# Nanobody mutations against sporulation protein YabP

Target, YabP from a Bacillota bacterium (possibly a single domain): MKGVLLLDDKKVAGNKHEVVLLNRERLTVDGIINVESFDEHEAILETEAGVLEIRGRQLHVKELNVDVGSLIIEGFIQSLEYTAEPGSKRKGLFGRLLK

Starting nanobody: QVQLQESGGGLVQAGGSLRLSCAASGSSFSIYNMGWYRQAPGKQRELVAHSRSNGVLIYADSVKGRFTISRDNAKNTVYLQMNSLKPEDTAVYYCNANRLRRGEPNVSYWGQGTQVTVSS

In silico complex, binder last:
Amino acid sequence: MKGVLLLDDKKVAGNKHEVVLLNRERLTVDGIINVESFDEHEAILETEAGVLEIRGRQLHVKELNVDVGSLIIEGFIQSLEYTAEPGSKRKGLFGRLLK
Amino acid sequence: QVQLQESGGGLVQAGGSLRLSCAASGSSFSIYNMGWYRQAPGKQRELVAHSRSNGVLIYADSVKGRFTISRDNAKNTVYLQMNSLKPEDTAVYYCNANRLRRGEPNVSYWGQGTQVTVSS
Repeated sequence: MKGVLLLDDKKVAGNKHEVVLLNRERLTVDGIINVESFDEHEAILETEAGVLEIRGRQLHVKELNVDVGSLIIEGFIQSLEYTAEPGSKRKGLFGRLLK
Repeated sequence: QVQLQESGGGLVQAGGSLRLSCAASGSSFSIYNMGWYRQAPGKQRELVAHSRSNGVLIYADSVKGRFTISRDNAKNTVYLQMNSLKPEDTAVYYCNANRLRRGEPNVSYWGQGTQVTVSS
């Protein structure tokens, strides 16, 4: 029993996803799996916690740290929305589907 | 493992151009995200450009419009075309190959770097 509990403690490091928004101008996102699209108005990110859509103005990538899987976006942040569960992907403009 | 070798650095006057190459060996090139980073003396390594394996291109704002990243999967090589070079582009340029997978530790390999010096 005790050995199983110790093994469970080790899996936490691989599933972390944090988002830090400073002044709606600087967004730090970790747990990045992929960048599905990026332009000055919208970023769509596949993360450990699902697909995250970021909308704003004058968005640009300040940093992409590939060793830790983090991304820093600067600009003016208008919204953040998780649009799909982990393992799912949102298709940019052509991913619009009738409900 | 992946081994990366940069080439094409050198001394160039401001306004000039250079083309960097990064040859990869040891595994399939097409599954990796490939990128260029740079480090000036006394500064942290920073993003220059990234070519994601899904085709998405990412540029640092400071180089957008002047630098172009491209890749040739048949030659296992990524390139950085640097135009309109400025003294602030002076740095050691590093090639990176990485693969990110859900629930797994990140895989990241770095080259040894190539010096780019832009004189005024």

The site spanned target strands bearing I33, V35, E46, V61 and L64, plus nearby loops, including V66–V68. The nanobody's CDR2 lay against V35, V61 and L64, while CDR3 reached from E46 and E48 to D67. Framework residues Y37 and W110 met target L64, V66 and D67. Numbering is sequential along each chain, not by an antibody scheme.

All structures and binding outcomes here were computed predictions, and none was measured experimentally. Each round was compared with the reference, the best design so far, which was initially the starting nanobody.

## CDR2 and CDR3 along V35 and V66

In round 1, V56F with G103V was strongly disfavored by the calculation. Binder V56 had only grazed target V35, E36 and S37, and G103 had made a backbone hydrogen bond to target E48. Both mutations added bulk, but the variant could not be placed reliably, so neither could be singled out.

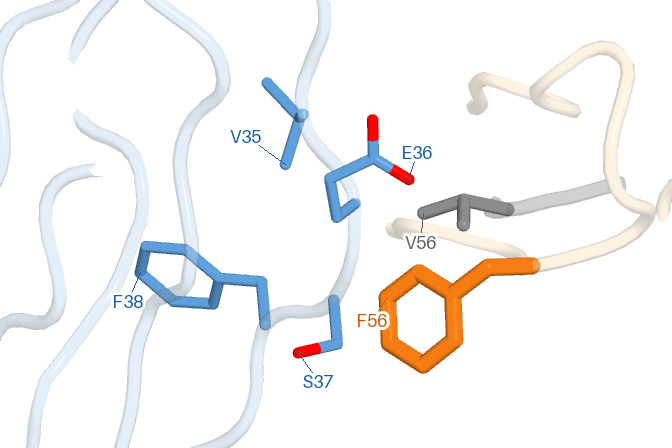
V56F beside target V35, E36, S37 and F38, with the old side chain gray, the new one orange and target residues blue. Here and below, any dashes link polar atoms that lie close in one sampled model; a bond that most other predictions lack is treated as absent in the text.

Round 2 paired I58Y with N98Y, and predicted affinity decreased sharply. In the reference, I58 of CDR2 rested on target V35 and V61, and N98 of CDR3 on target V66. Tyrosines may have been too large or too polar for these valine surfaces, though no dependable pose emerged to check this.

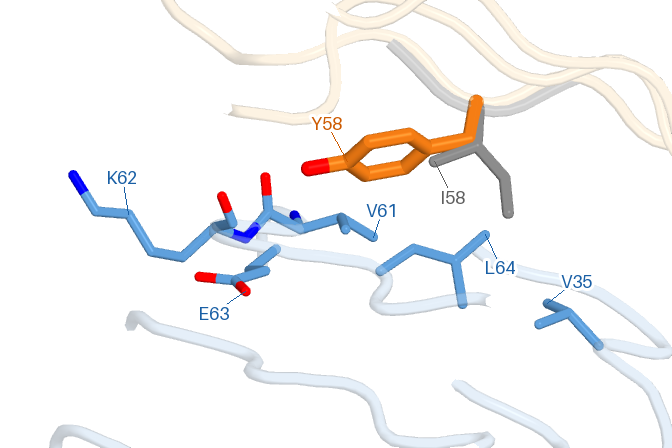
I58Y laid onto the reference pose, near target V35, V61 and L64.

Y59F and N106D gave a much poorer predicted binder in round 3. Binder Y59 had no stable target contact, whereas N106 lay against target D67 and hydrogen-bonded to the backbone of D67 and V68. Aspartate lacks the amide donor and could be repelled by D67, a plausible cost, although the variant's binding mode was unresolved.

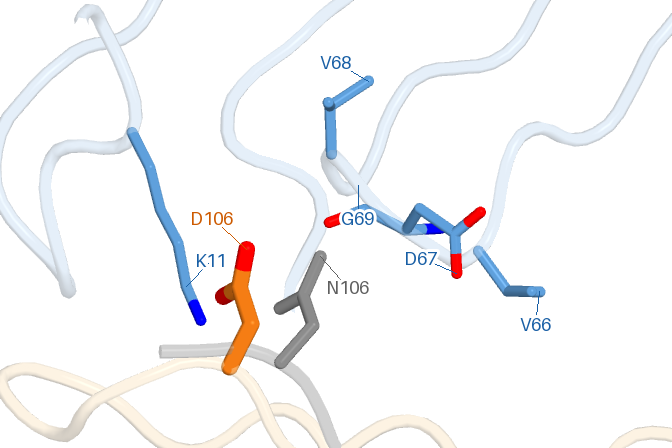
N106D near target K11, V66, D67 and V68.

Round 4 combined R52H and N98E, which underperformed badly in silico. R52 of CDR2 had just brushed target I33, N34 and L64. Glutamate at 98 would bring a charge to the nonpolar target V66, but without a trustworthy pose this remained conjecture.

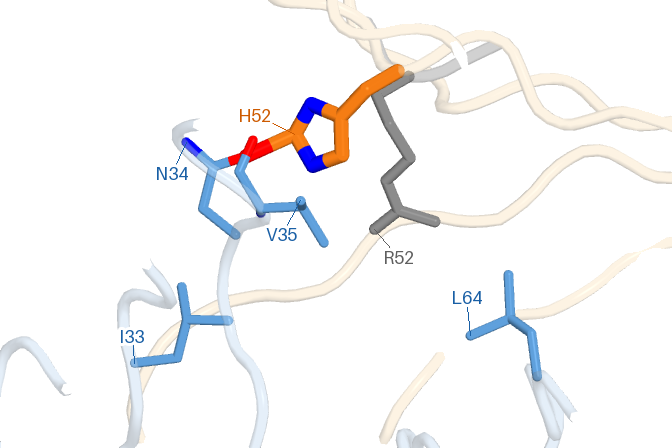
R52H near target I33, N34, V35 and L64.

With I58V and N96Q in round 5, predicted affinity fell steeply. Valine shortened the side chain covering target V35 and V61, and glutamine lengthened a CDR3 residue that had scarcely reached target V66. These were conservative changes, yet the complex could no longer be modelled with confidence. The starting nanobody remained the reference.

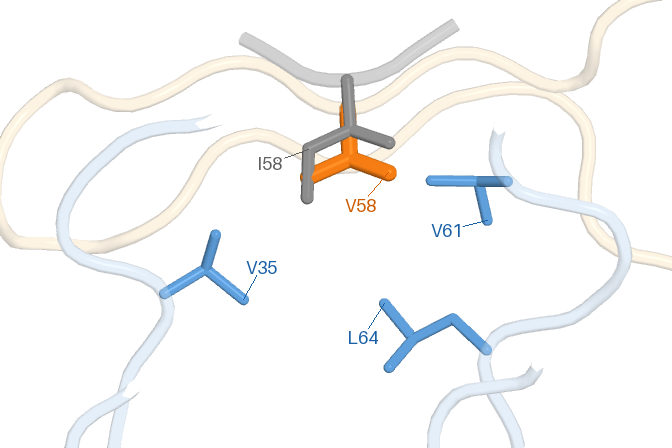
I58V facing target V35, V61 and L64.

## CDR3 between E48 and D67

The round 6 mutations, G103P and N106G, were disfavored by the calculation. Neither new residue kept a steady target contact, so the backbone bond from 103 to target E48 disappeared, as did the bonds from 106 to target D67 and V68. Proline has no backbone NH to donate, and glycine has no side-chain amide.

The pose also shifted. Binder L47 settled on target V61 and L64, while R102 gained a salt bridge to target E48 but lost its hold on P86 and the backbone of T47 and E48. The new contacts apparently did not compensate.

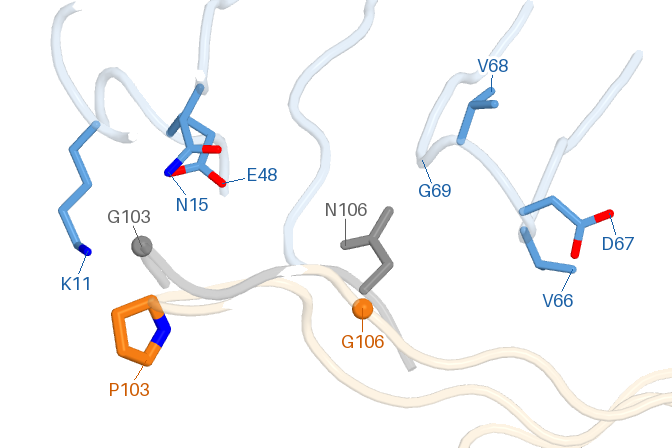
G103P and N106G, with target N15, E48, D67 and V68.

In round 7, R102D plus S108I was a far poorer predicted binder. Binder R102 had formed a salt bridge with target E46, bonded to the T47 and E48 backbone, and packed against I33, P86 and G87. S108 had hydrogen-bonded to target D67. Reversing a charge beside glutamates and removing that hydroxyl could each have hurt, and no credible pose was found.

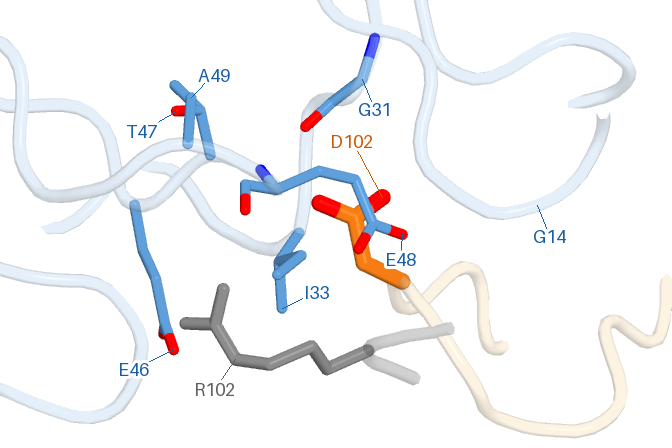
R102D laid onto the reference pose, near target I33, E46, T47 and E48.

Round 8 introduced H50R and S108Y, and the calculation strongly disfavored them. H50 of CDR2 had lain on target L64 and V66, a nonpolar surface that may suit a long, charged arginine poorly. Tyrosine retained a hydroxyl at 108, but much farther out than the one that had bonded to target D67. The variant's placement was uncertain.

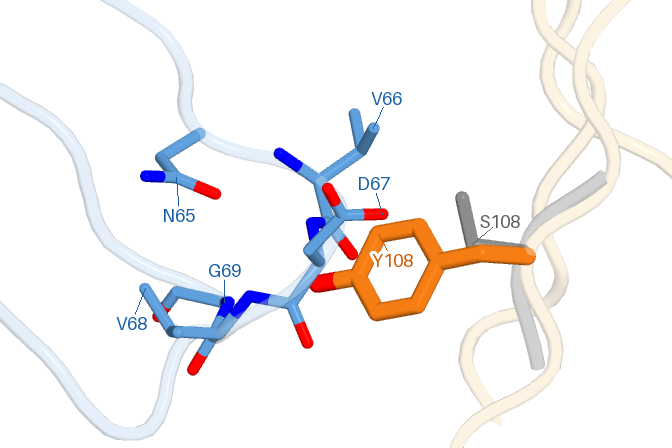
S108Y laid onto the reference pose, beside target V66, D67 and V68.

N54T with N98F, in round 9, greatly decreased predicted affinity and yielded no reliable complex. N54 of CDR2 had hydrogen-bonded to the backbone of target V35, which the shorter threonine might not reach. Phenylalanine at 98 matched target V66 in character, though perhaps not in size.

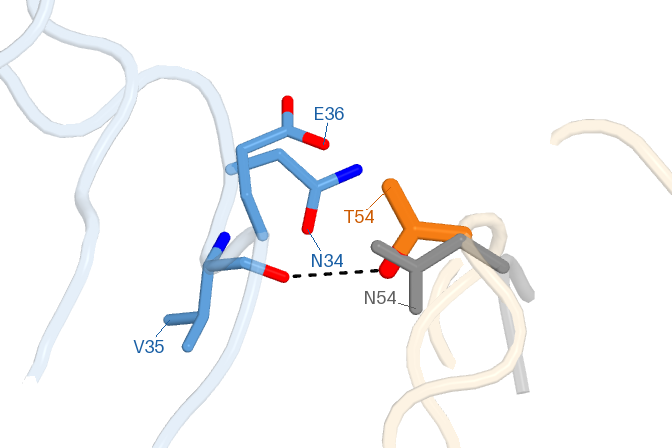
N54T beside target N34, V35 and E36.

Round 10 brought N96H and N106P, which underperformed by a wide margin in silico. Histidine put a ring where binder N96 had lightly touched target V66. Proline removed the amide that had served the target D67–V68 backbone and would also constrain CDR3. With no settled pose, the two effects could not be separated, and the reference was unchanged.

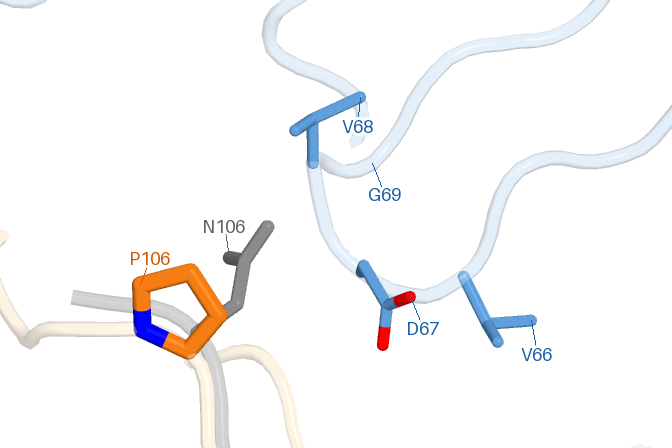
N106P beside target V66, D67, V68 and G69.

## The V35–V61 patch and the CDR3 tip

Round 11 tested I58F with Y59F, and the result was a much poorer predicted binder. F58 kept the contacts with target V35 and V61 and added F38 and L64, while position 59 still had no steady contact. Binder H50 lost its packing on target V66. The ring may have disturbed its neighbors, but the contacts did not readily explain so large a drop.

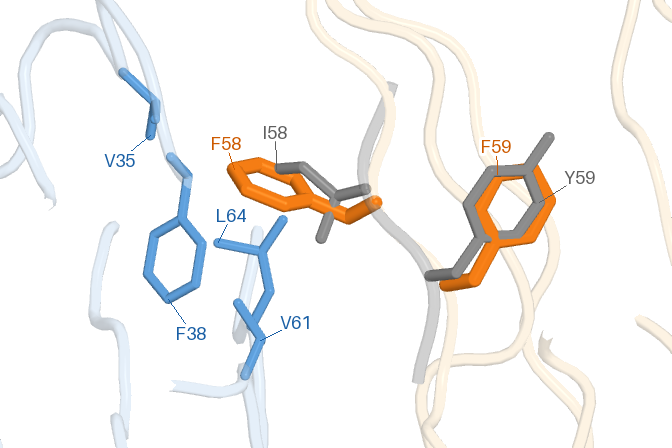
I58F and Y59F, with target V35, F38, V61 and L64.

In round 12, G103Y alone increased predicted affinity. Y103 preserved the backbone bond to target E48, added a backbone-to-backbone bond with G14 and packed on N15. Binder L100 also gained target I32 and V66, although N106 lost its bond to target V68 and S108 its packing on D67.

The tyrosine probably helped by engaging the target's G14–N15 loop. Glycine was evidently not required here, despite the earlier variants containing valine or proline. This design became the reference.

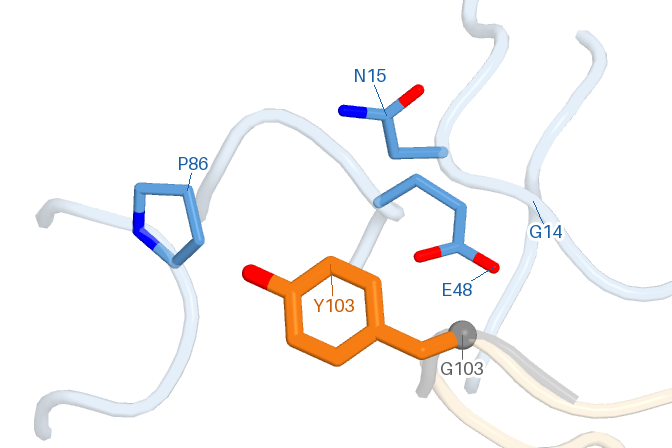
G103Y among target G14, N15, E48 and P86.

I58D, the sole mutation in round 13, was heavily disfavored by the calculation. It replaced the hydrocarbon side chain on target V35 and V61 with a carboxylate, and no convincing pose remained. Burying a charge against valines was the likely penalty. The reference kept I58.

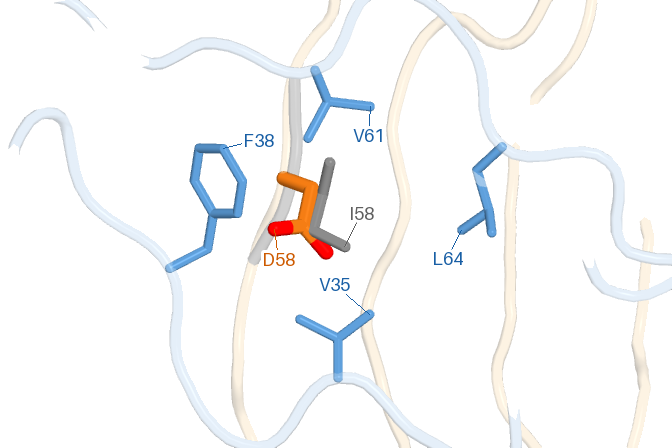
I58D laid onto the reference pose, facing target V35, F38, V61 and L64.

## Around I33, N34 and V66

Round 14 combined R52N and E104Q, which outperformed the reference in silico. Where R52 had only skimmed the target, N52 hydrogen-bonded to target N34 and the V35 backbone. Q104 kept the backbone bond to target K11 that E104 had made. Meanwhile, binder N54 lost its bond to target V35, and H50 and W110 slipped off V66.

The compact amide at 52 may have fitted the strand better, or removing a negative charge near target E48 may have helped. Neither mutation was tested alone, and both were carried forward.

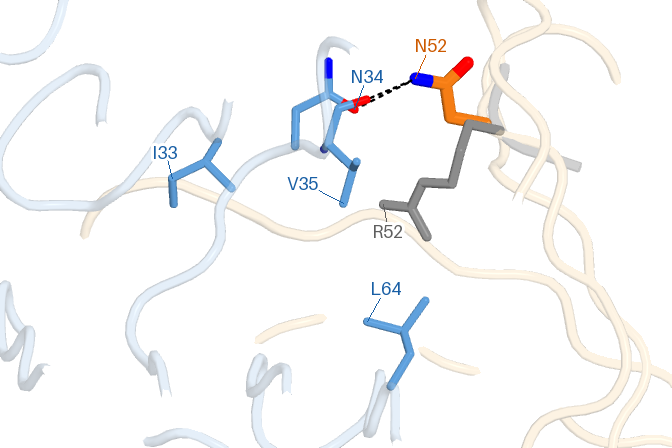
R52N beside target I33, N34, V35 and L64.

L100F with Q104R left predicted affinity essentially unchanged in round 15. F100 retained the leucine's contacts with target I32, I33 and V66 and added G69, and binder W110 regained target V66 and a bond to D67. However, R104 lost the backbone bond to target K11 and only grazed A13, G14 and E48. Gains and losses may have cancelled, and neither mutation was kept.

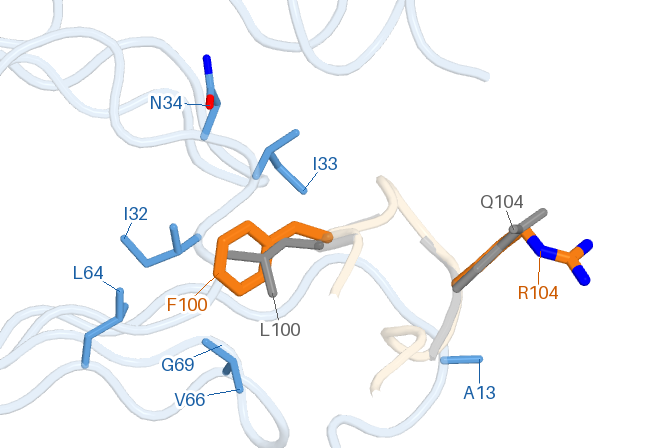
L100F and Q104R, with target A13, I32, I33, V66 and G69.

Round 16 made the single mutation N96V, and predicted affinity decreased sharply. V96 packed on target V66, which asparagine had hardly reached, and binder S53, N54 and V56 gained contacts with target N34 or V35. But L100 lost target I32 and V66, and R101 lost its backbone bond to target K11. The asparagine may have supported the shape of CDR3, which would explain why it mattered despite its faint contact. It stayed in the reference.

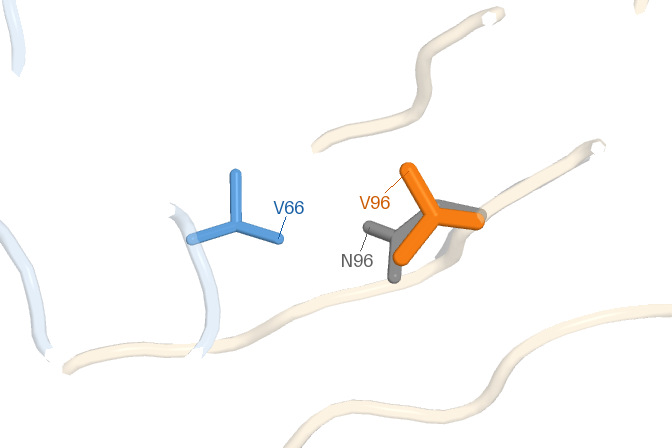
N96V next to target V66.

In round 17, N52G with L100F gave a better predicted binder and a new reference. G52 gave up the bonds to target N34 and V35, but binder N54 recovered its bond to the V35 backbone and V56 packed on V35. F100 again covered target I32, I33, V66 and G69. W110 regained target V66, while R102 lost its bond to the E48 backbone.

Removing the side chain at 52 may have let its neighbors settle onto the strand, while the larger ring filled out the nonpolar patch. The credit could not be divided between them.

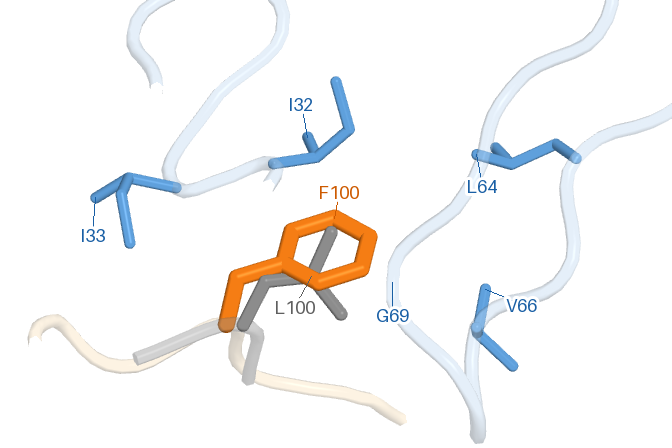
L100F against target I32, I33, L64, V66 and G69.

## The whole interface

The best design overall came from round 17: QVQLQESGGGLVQAGGSLRLSCAASGSSFSIYNMGWYRQAPGKQRELVAHSGSNGVLIYADSVKGRFTISRDNAKNTVYLQMNSLKPEDTAVYYCNANRFRRYQPNVSYWGQGTQVTVSS

It carried R52G, L100F, G103Y and E104Q. It was a far better predicted binder than the starting nanobody, and its interface was modelled with confidence.

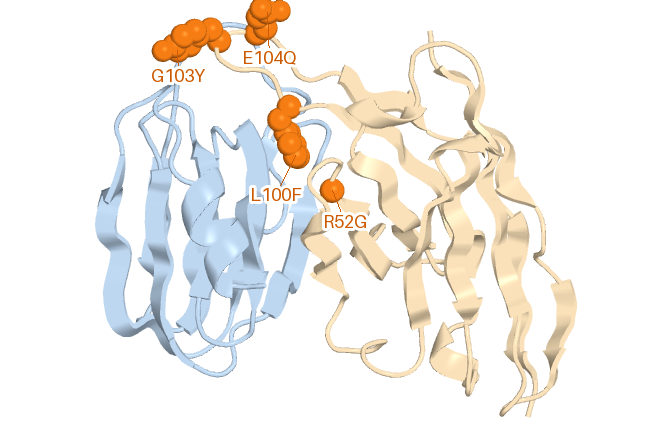
The final complex, with the target pale blue, the binder pale orange and side chains that differ from the start as orange spheres.

The predictions favor nonpolar cover on two target patches: binder I58, with V56 alongside, around V35 and V61, and leucine or phenylalanine at 100 on I32, I33 and V66. They favor tyrosine at 103 against target N15, with the CDR3 backbone bonding to K11, G14 and E48. A small residue at 52 appears suitable, though it was only tested alongside other mutations.

The best model also retained polar partners for the target's acids and exposed backbone: R102 for E46, S108 and W110 for D67, N54 for V35, N106 for V66 and Y37 for L64. Binder H50 and N98 rested on target L64 and V66, respectively.

The clearest mutations to avoid, by these calculations, are aspartate at 58 and valine at 96, each costly on its own. Every other replacement at those positions, and every one at 50, 54, 98, 102, 106 or 108, also lowered predicted affinity, but only in pairs, so those warnings are less certain. Extra local packing did not ensure a computed gain, particularly when it came with lost contacts elsewhere.